The target is a DUF6457 domain-containing protein from Actinomycetaceae.

Target sequence: MAANNKKDDPEKMAQMHRWLTDVREQLQLEDNPLETVESELLSLIGTVAHGPSRPGAPLTAFLTGYACGQGADAKEIISQLQDLAENWQA

Starting binder sequence: MSKKKQKKIEKILIKIFELGNDKIFIAAILFMFLMGAAGANGLTPEQAKKAFKLFAEYVKKVVKQTDDPNNDEVMKLAEELEKTLDAPN

Structure prediction before any mutation:
């Protein structure tokens, strides 16, 4: 049986996304930069959390967001960071 | 915002990232991504303060909704974050 932590949390995920809408409004981000990359960003987290350190994952997310705010391709940056994290652990 | 206050906020955030349960951790990742995107586009100190207060409020909400051995310490860290954000420079 698969662990059902994420499956038991559809309302909690919805709560989080409503809160993130409030955050975006506070930050005056009219476009949602997470719309197309949330799952890729969370996958990077699994790699970083197993490797260098757990608190490094939100900090890596900050740097990725900053690069994307300057115009970088979010999926390309996330892919490059995923490769770096996997190779660093190996 | 002073360099001393910034460093205190960073220490509190790192502890929340270390000790927060998985729901807090996922939220922190997505939140920090948005903070980075906003930072690249001219985030003001007032906007940053209010955004971090929203994060602290969300952390407290999740702590109240979950059962985790670290929840008491994480609640204290979220309250400390709020106090630090409201403190004079």
């Amino acid at each position: 049986m698969a662990a059902n932590n994420k499956k038991d949390d559809p309302e909690k995920m919805a709560q989080m996304h409503r809160w993130l809408t409030d955050v975006r409004e506070q930050l005056q981000l009219e476009d949602n930069p997470l719309e197309t990359v949330e799952s890729e960003l969370l996958s990077l987290i699994g790699t970083v959390a197993h490797g260098p350190s757990r608190p490094g994952a939100p900090l890596t997310a900050f740097l990725t967001g900053y690069a994307c705010g300057q115009g970088a391709d979010a999926k390309e940056i996330i892919s490059q960071l995923q490769d770096l994290a996997e190779n660093w652990q190996a | 915002m002073s360099k001393k206050k910034q460093k205190k906020i960073e220490k509190i955030l790192i502890k929340i990232f270390e000790l927060g349960n998985d729901k807090i951790f996922i939220a922190a990742i997505l939140f920090m991504f948005l903070m980075g995107a906003a930072g690249a586009n001219g985030l003001t100190p007032e906007q940053a303060k209010k955004a971090f207060k929203l994060f602290a409020e969300y952390v407290k909400k999740v702590v109240k909704q979950t059962d985790d051995p670290n929840n008491d310490e994480v609640m204290k860290l979220a309250e400390e974050l709020e106090k630090t954000l409201d403190a004079p420079n």

Every structure and outcome here comes from computational prediction, and none has been measured at the bench.

## Mutant 1: G36E

Once G36E is introduced, the predicted interaction weakens sharply. Gly36, in the binder's second helix, lies just within reach of the target's Phe62, Gly65 and Tyr66. With glutamate there, the binder cannot be placed reliably, so there are no new contacts to inspect. The likely problem is a long, charged side chain where two helices come close. The starting design remains the incumbent.

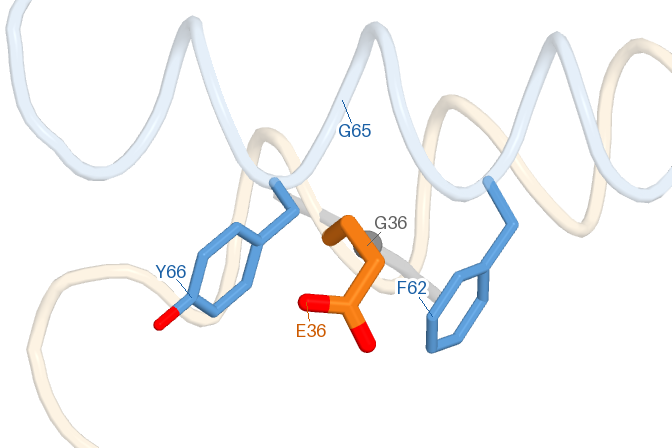
G36E, with the old side chain in gray, the new one in orange, and target residues Phe62, Gly65 and Tyr66 in blue. These views use one predicted model apiece and draw its polar contacts as dashes; the description keeps to bonds found in a majority of the models.

## Mutant 2: M32F

M32F, placed in the incumbent, leaves predicted binding about where it was. Methionine and phenylalanine both reach from helix 2 to the target's Pro58 and Phe62, so this hydrophobic patch seems content with either. Met32 stays.

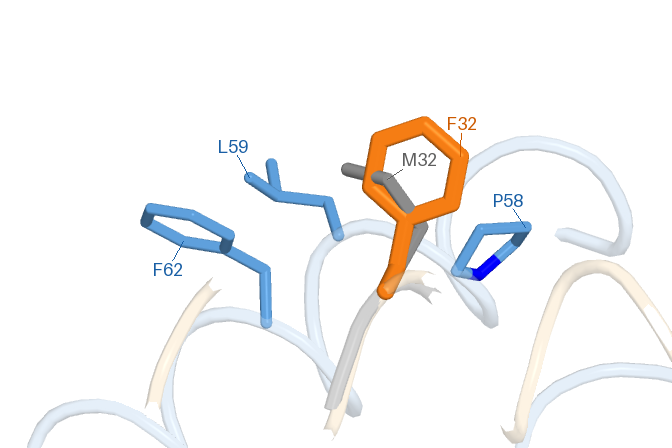
M32F beside target residues Pro58, Leu59 and Phe62.

## Mutant 3: F17W

When F17W is introduced, the modelled complex is about as tight as before. In binder helix 1, tryptophan keeps phenylalanine's contacts with the target's Arg54, Pro55 and Pro58, and extends to Leu59. Contacts lost elsewhere may offset the extra reach, and the edit is dropped.

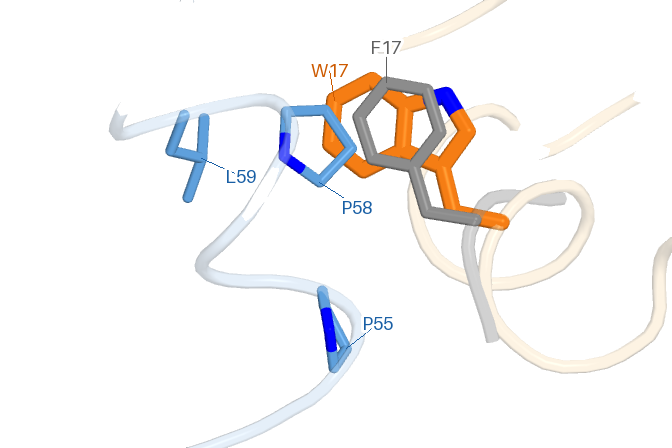
F17W beside target residues Pro55, Pro58 and Leu59.

## Mutant 4: N21R and A38K

Were the binder to take on N21R and A38K, the expected result would be little change in binding. Loop residue 21 only grazes the target's Arg54 either way. In helix 2, Lys38 keeps alanine's contacts with target Leu27 and Leu29 and adds a hydrogen bond to the Leu27 backbone. Meanwhile, binder Asp22 loses its salt bridge to Arg54. Neither edit is kept.

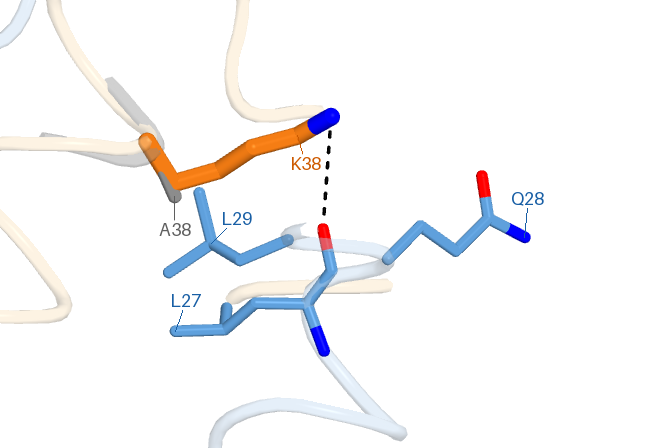
A38K beside target residues Leu27, Gln28 and Leu29.

## Mutant 5: F17Y

With F17Y in place, the predicted interaction holds roughly steady. The ring still rests on the target's Pro55 and Pro58, while a hydrogen bond to the Pro55 backbone replaces one to Arg54. These prolines appear to accept any of the large aromatic rings, and the binder keeps Phe17.

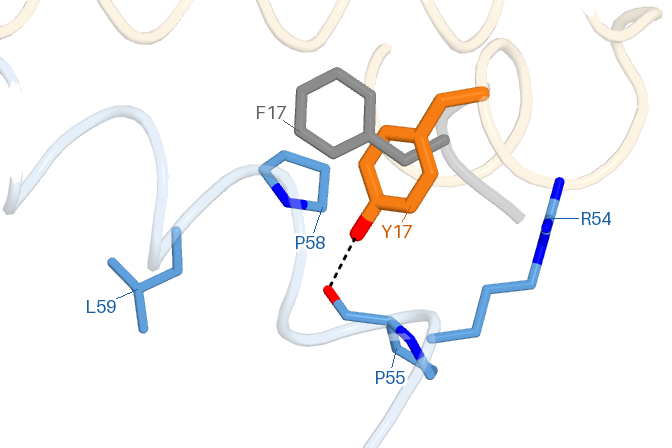
F17Y beside target residues Arg54, Pro55, Pro58 and Leu59.

## Mutant 6: F33T

Putting F33T into the incumbent hardly shifts computed binding. Phe33 spreads from helix 2 across the target's Pro33, Leu34, Leu41, Ala61, Thr64, Gly65 and Cys68, whereas threonine reaches only Leu34, Leu41 and Ala61. The binder's own Leu34 and Ala37 pick up new contacts, which may compensate. The incumbent stands.

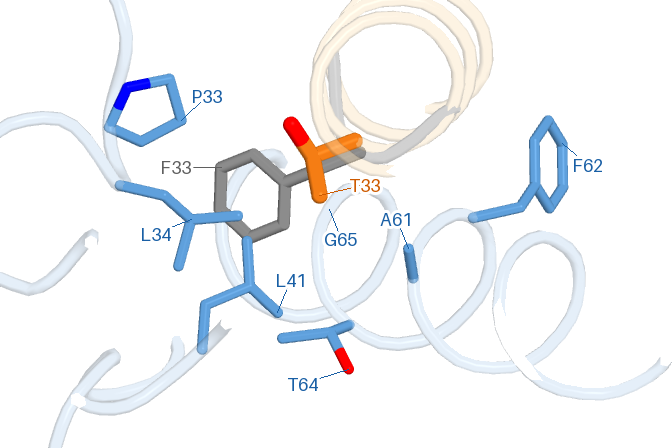
F33T among target residues including Pro33, Leu34, Leu41 and Ala61.

## Mutant 7: N21W

When N21W is introduced, the complex is predicted to be much the same in strength. Tryptophan in the binder's loop lies against the target's Arg54, which asparagine only skims. Aromatic rings often pair well with arginine, but here binder Phe17 also loses its hold on Arg54 and Pro55. Asn21 stays.

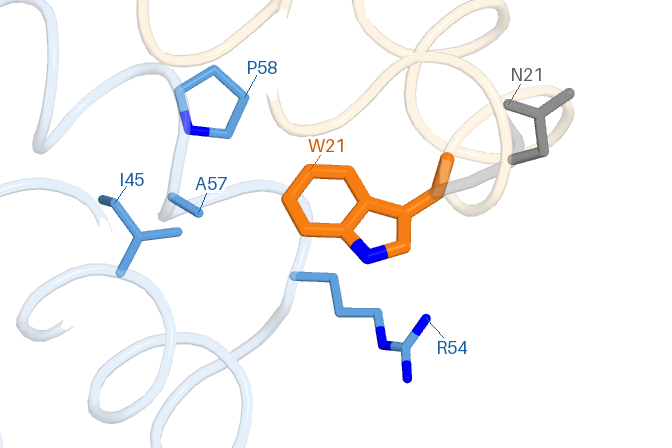
N21W beside target residues Ile45, Arg54, Ala57 and Pro58.

## Mutant 8: F25Y and F31Y

Taking on F25Y and F31Y, both in helix 2, would bring no real change in predicted binding. Tyr25 stays against the target's Arg54, Ala57 and Pro58, trades Ile45 for Ala49, and hydrogen-bonds to the Arg54 backbone. Tyr31 meets target Trp19 and Val23, just as phenylalanine does. The added hydroxyls offer no evident gain, and both edits are dropped.

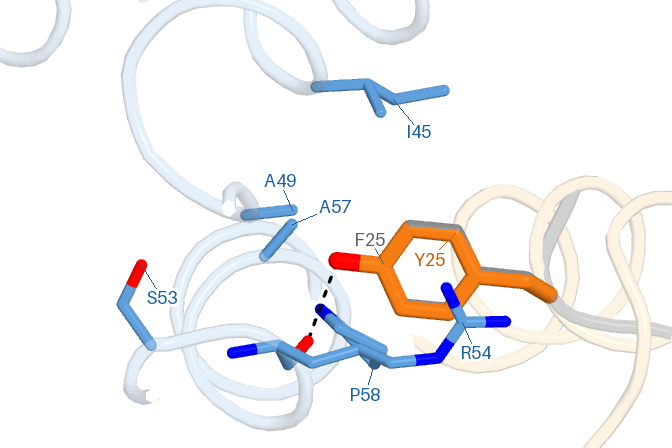
F25Y among target residues including Ile45, Ala49, Arg54 and Pro58.

## Mutant 9: E18H

Once E18H is introduced, the modelled interaction persists at about the same strength. This helix 1 position still touches the target's Pro55 but loses a backbone hydrogen bond to Arg54, suggesting that the bond contributes little. The binder keeps Glu18.

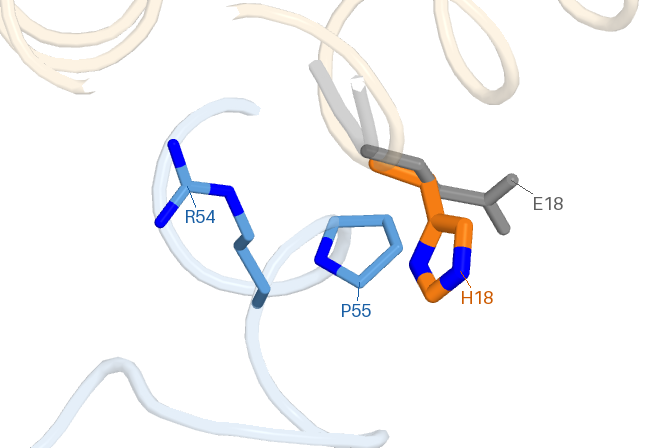
E18H beside target residues Arg54 and Pro55.

## Mutant 10: A37Y

A37Y, placed in the incumbent, shifts predicted binding favorably. Ala37 in helix 2 contacts only the target's Gly65, with a hydrogen bond joining their backbones. Tyrosine preserves that bond and also covers target Leu29, Pro33, Cys68 and Gly69, while binder Asn41 gains a hydrogen bond to the Gly69 backbone.

Glycines leave shallow hollows on a helix, and the ring probably fills nonpolar space that alanine cannot reach. This mutant becomes the incumbent.

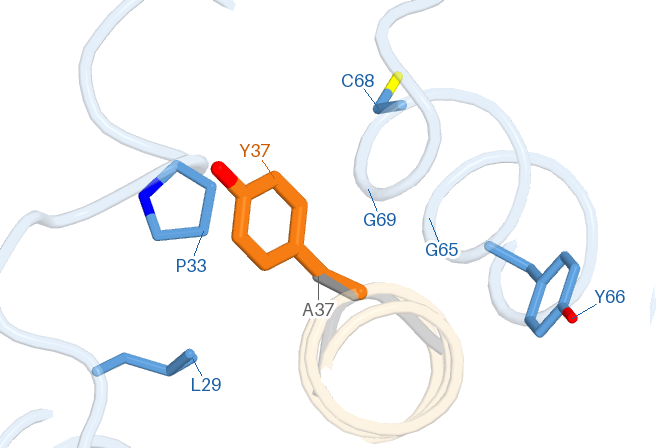
A37Y among target residues Leu29, Pro33, Gly65, Tyr66, Cys68 and Gly69.

## Mutant 11: I29Y and L54Y

When I29Y and L54Y are introduced, the computed complex is scarcely different in strength. In helix 2, Tyr29 keeps isoleucine's contacts with the target's Leu41, Ile45 and Ala57 and exchanges Pro58 for Ala61. In helix 3, Tyr54 remains by target Trp19, Val23 and Gln26, but hydrogen-bonds to Asp22 instead of Trp19. The edits could each be neutral or could cancel out, and neither is kept.

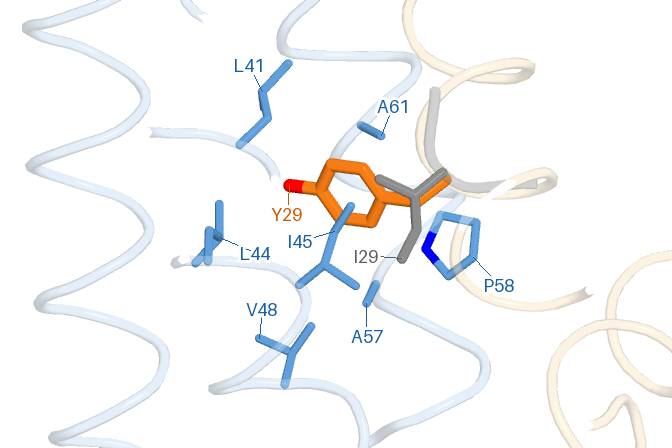
I29Y among target residues including Leu41, Ile45, Ala57, Pro58 and Ala61.

## Mutant 12: G20D

Were the binder to adopt G20D, binding would be expected to stay about level. This loop position gives up its backbone hydrogen bond to the target's Arg54, but binder Leu19 forms one instead. The local backbone seems able to hold the arginine in more than one way. Gly20 stays.

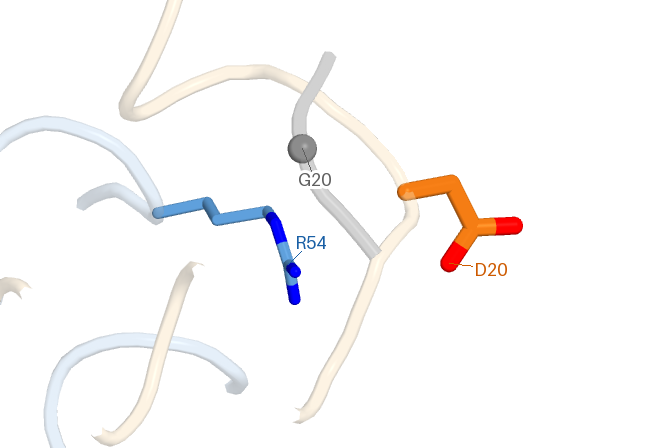
G20D beside target Arg54, with the old binder superimposed on the new pose.

## Mutant 13: E18S

With E18S in place, the predicted interaction is essentially unaltered. Glutamate leans on the target's Pro55, while the shorter serine only brushes Pro55 and Arg54. Binder Lys23 also comes near the like-charged target Lys12. As with histidine, the side chain at position 18 seems to matter little, and the incumbent stands.

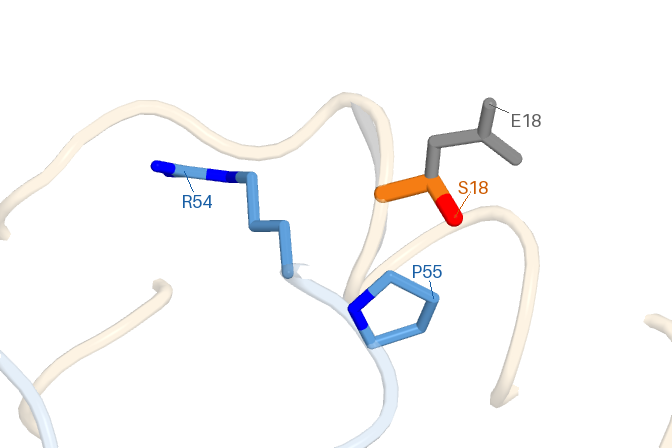
E18S beside target residues Arg54 and Pro55.

## Mutant 14: F25L and G39A

F25L and G39A, placed together in helix 2, move predicted binding in a favorable direction. Leu25 retains the target's Arg54 and Pro58 but lets go of Ala49 and Ala57. Ala39 sets a methyl group against target Tyr66, which glycine hardly reaches. Elsewhere, binder Asn21 gains a backbone hydrogen bond to Arg54, and binder Ile26 and Leu30 reach target Ile45 and Leu41, respectively.

Leucine may let the helix settle closer, and alanine may stabilize it while adding contact, but their contributions cannot be separated. Both edits enter the incumbent.

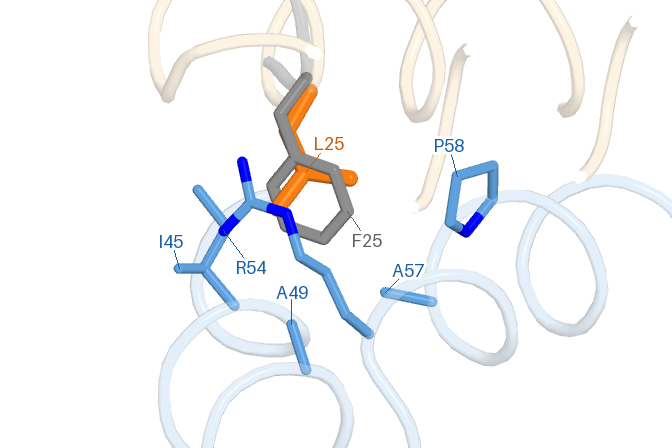
F25L among target residues Ile45, Ala49, Arg54, Ala57 and Pro58.

## Mutant 15: F55V

When F55V is introduced, the modelled complex is weaker. Both side chains touch the target's Trp19 from helix 3, but valine offers less surface to that broad ring and is less suited to a helix. Either could explain the loss. Binder Phe17 also drops its backbone hydrogen bond to target Arg54. Phe55 stays.

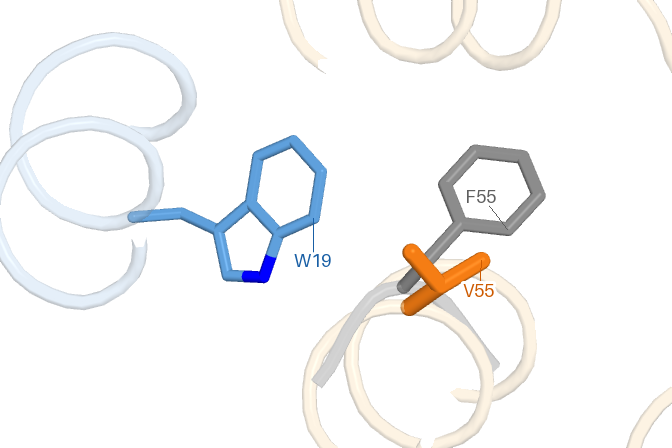
F55V beside target Trp19.

## Mutant 16: A39I

Adopting A39I would make little difference to predicted binding. Isoleucine keeps alanine's contact with the target's Tyr66 and adds Phe62, while binder Leu43 reaches target Leu27. There appears to be room for a larger hydrophobic group but no reward for it, so Ala39 remains.

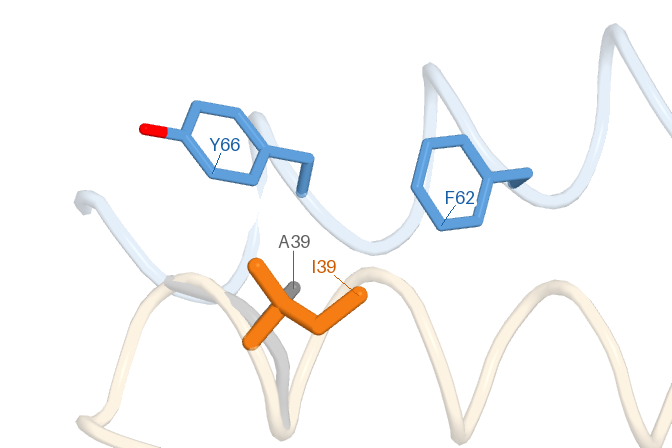
A39I beside target residues Phe62 and Tyr66.

## Mutant 17: I29G

Once I29G is introduced, the predicted interaction strengthens greatly. Ile29 presses against the target's Leu41, Ile45, Ala57 and Pro58, whereas glycine makes only glancing contact with Ile45, Pro58 and Ala61. Binder Phe17 now reaches target Leu59, though some other contacts disappear.

The contacts alone do not explain the gain. Removing the side chain may let helix 2 seat more comfortably, but tyrosine here, tried alongside L54Y, carries no evident penalty, so there is no simple trend with size. This mutant becomes the incumbent.

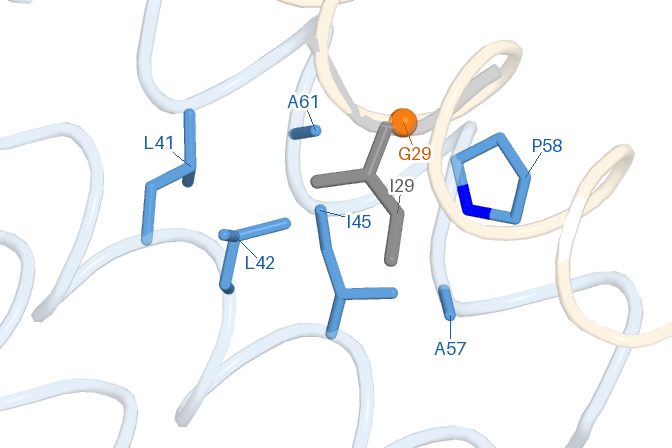
I29G among target residues Leu41, Leu42, Ile45, Ala57, Pro58 and Ala61.

## Mutant 18: K23Q and Y37F

K23Q and Y37F, placed in the incumbent, leave computed binding roughly where it was. Early in helix 2, Gln23 touches the target's Lys12 as lysine does. Phe37 reproduces tyrosine's contacts, including the backbone hydrogen bond with target Gly65, which suggests that the ring matters more than its hydroxyl. Neither edit is kept.

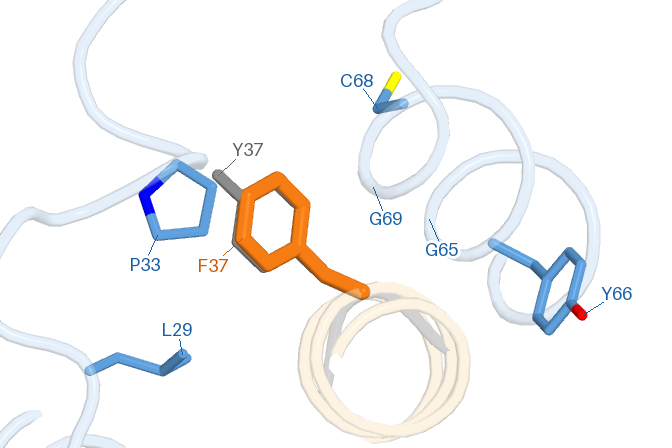
Y37F among target residues Leu29, Pro33, Gly65, Tyr66, Cys68 and Gly69.

## What the predictions favor

The best design overall is mutant 17, which carries F25L, I29G, A37Y and G39A. It ranks far above the start in predicted binding, and its interface is modelled with confidence.

Final binder sequence: MSKKKQKKIEKILIKIFELGNDKILIAAGLFMFLMGYAAANGLTPEQAKKAFKLFAEYVKKVVKQTDDPNNDEVMKLAEELEKTLDAPN

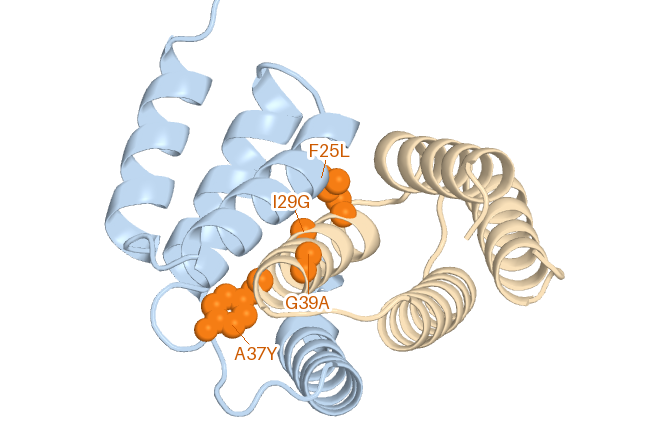
The whole final complex, with the target in pale blue, the binder in pale orange, and side chains that differ from the start as orange spheres.

The predictions favor a largely hydrophobic helix 2 as the core of the interface, with binder Ile26, Leu30, Phe31, Met32 and Met35 lying along the target's helices. Large and small residues each have their place on it. Position 37 does best with an aromatic ring by target Pro33, Gly65 and Cys68, while positions 29 and 36 do best with glycine among the residues tried. Leu25 and Ala39 are favored as a pair.

On the flanks, binder Phe55 is preferred over valine against target Trp19, and any of the tested aromatics at position 17 can cover target Pro55 and Pro58. Binder Asp22 and the nearby backbone hold target Arg54, and none of the substitutions at positions 18, 20 and 21 yields a predicted gain.

The edits to avoid are glutamate at 36, probably along with other bulky or charged residues, and shrinking Phe55 to valine. Extra contacts and hydrogen bonds are an unreliable guide, since the predictions seem to reward a helix that fits this surface more than one that simply touches more of it.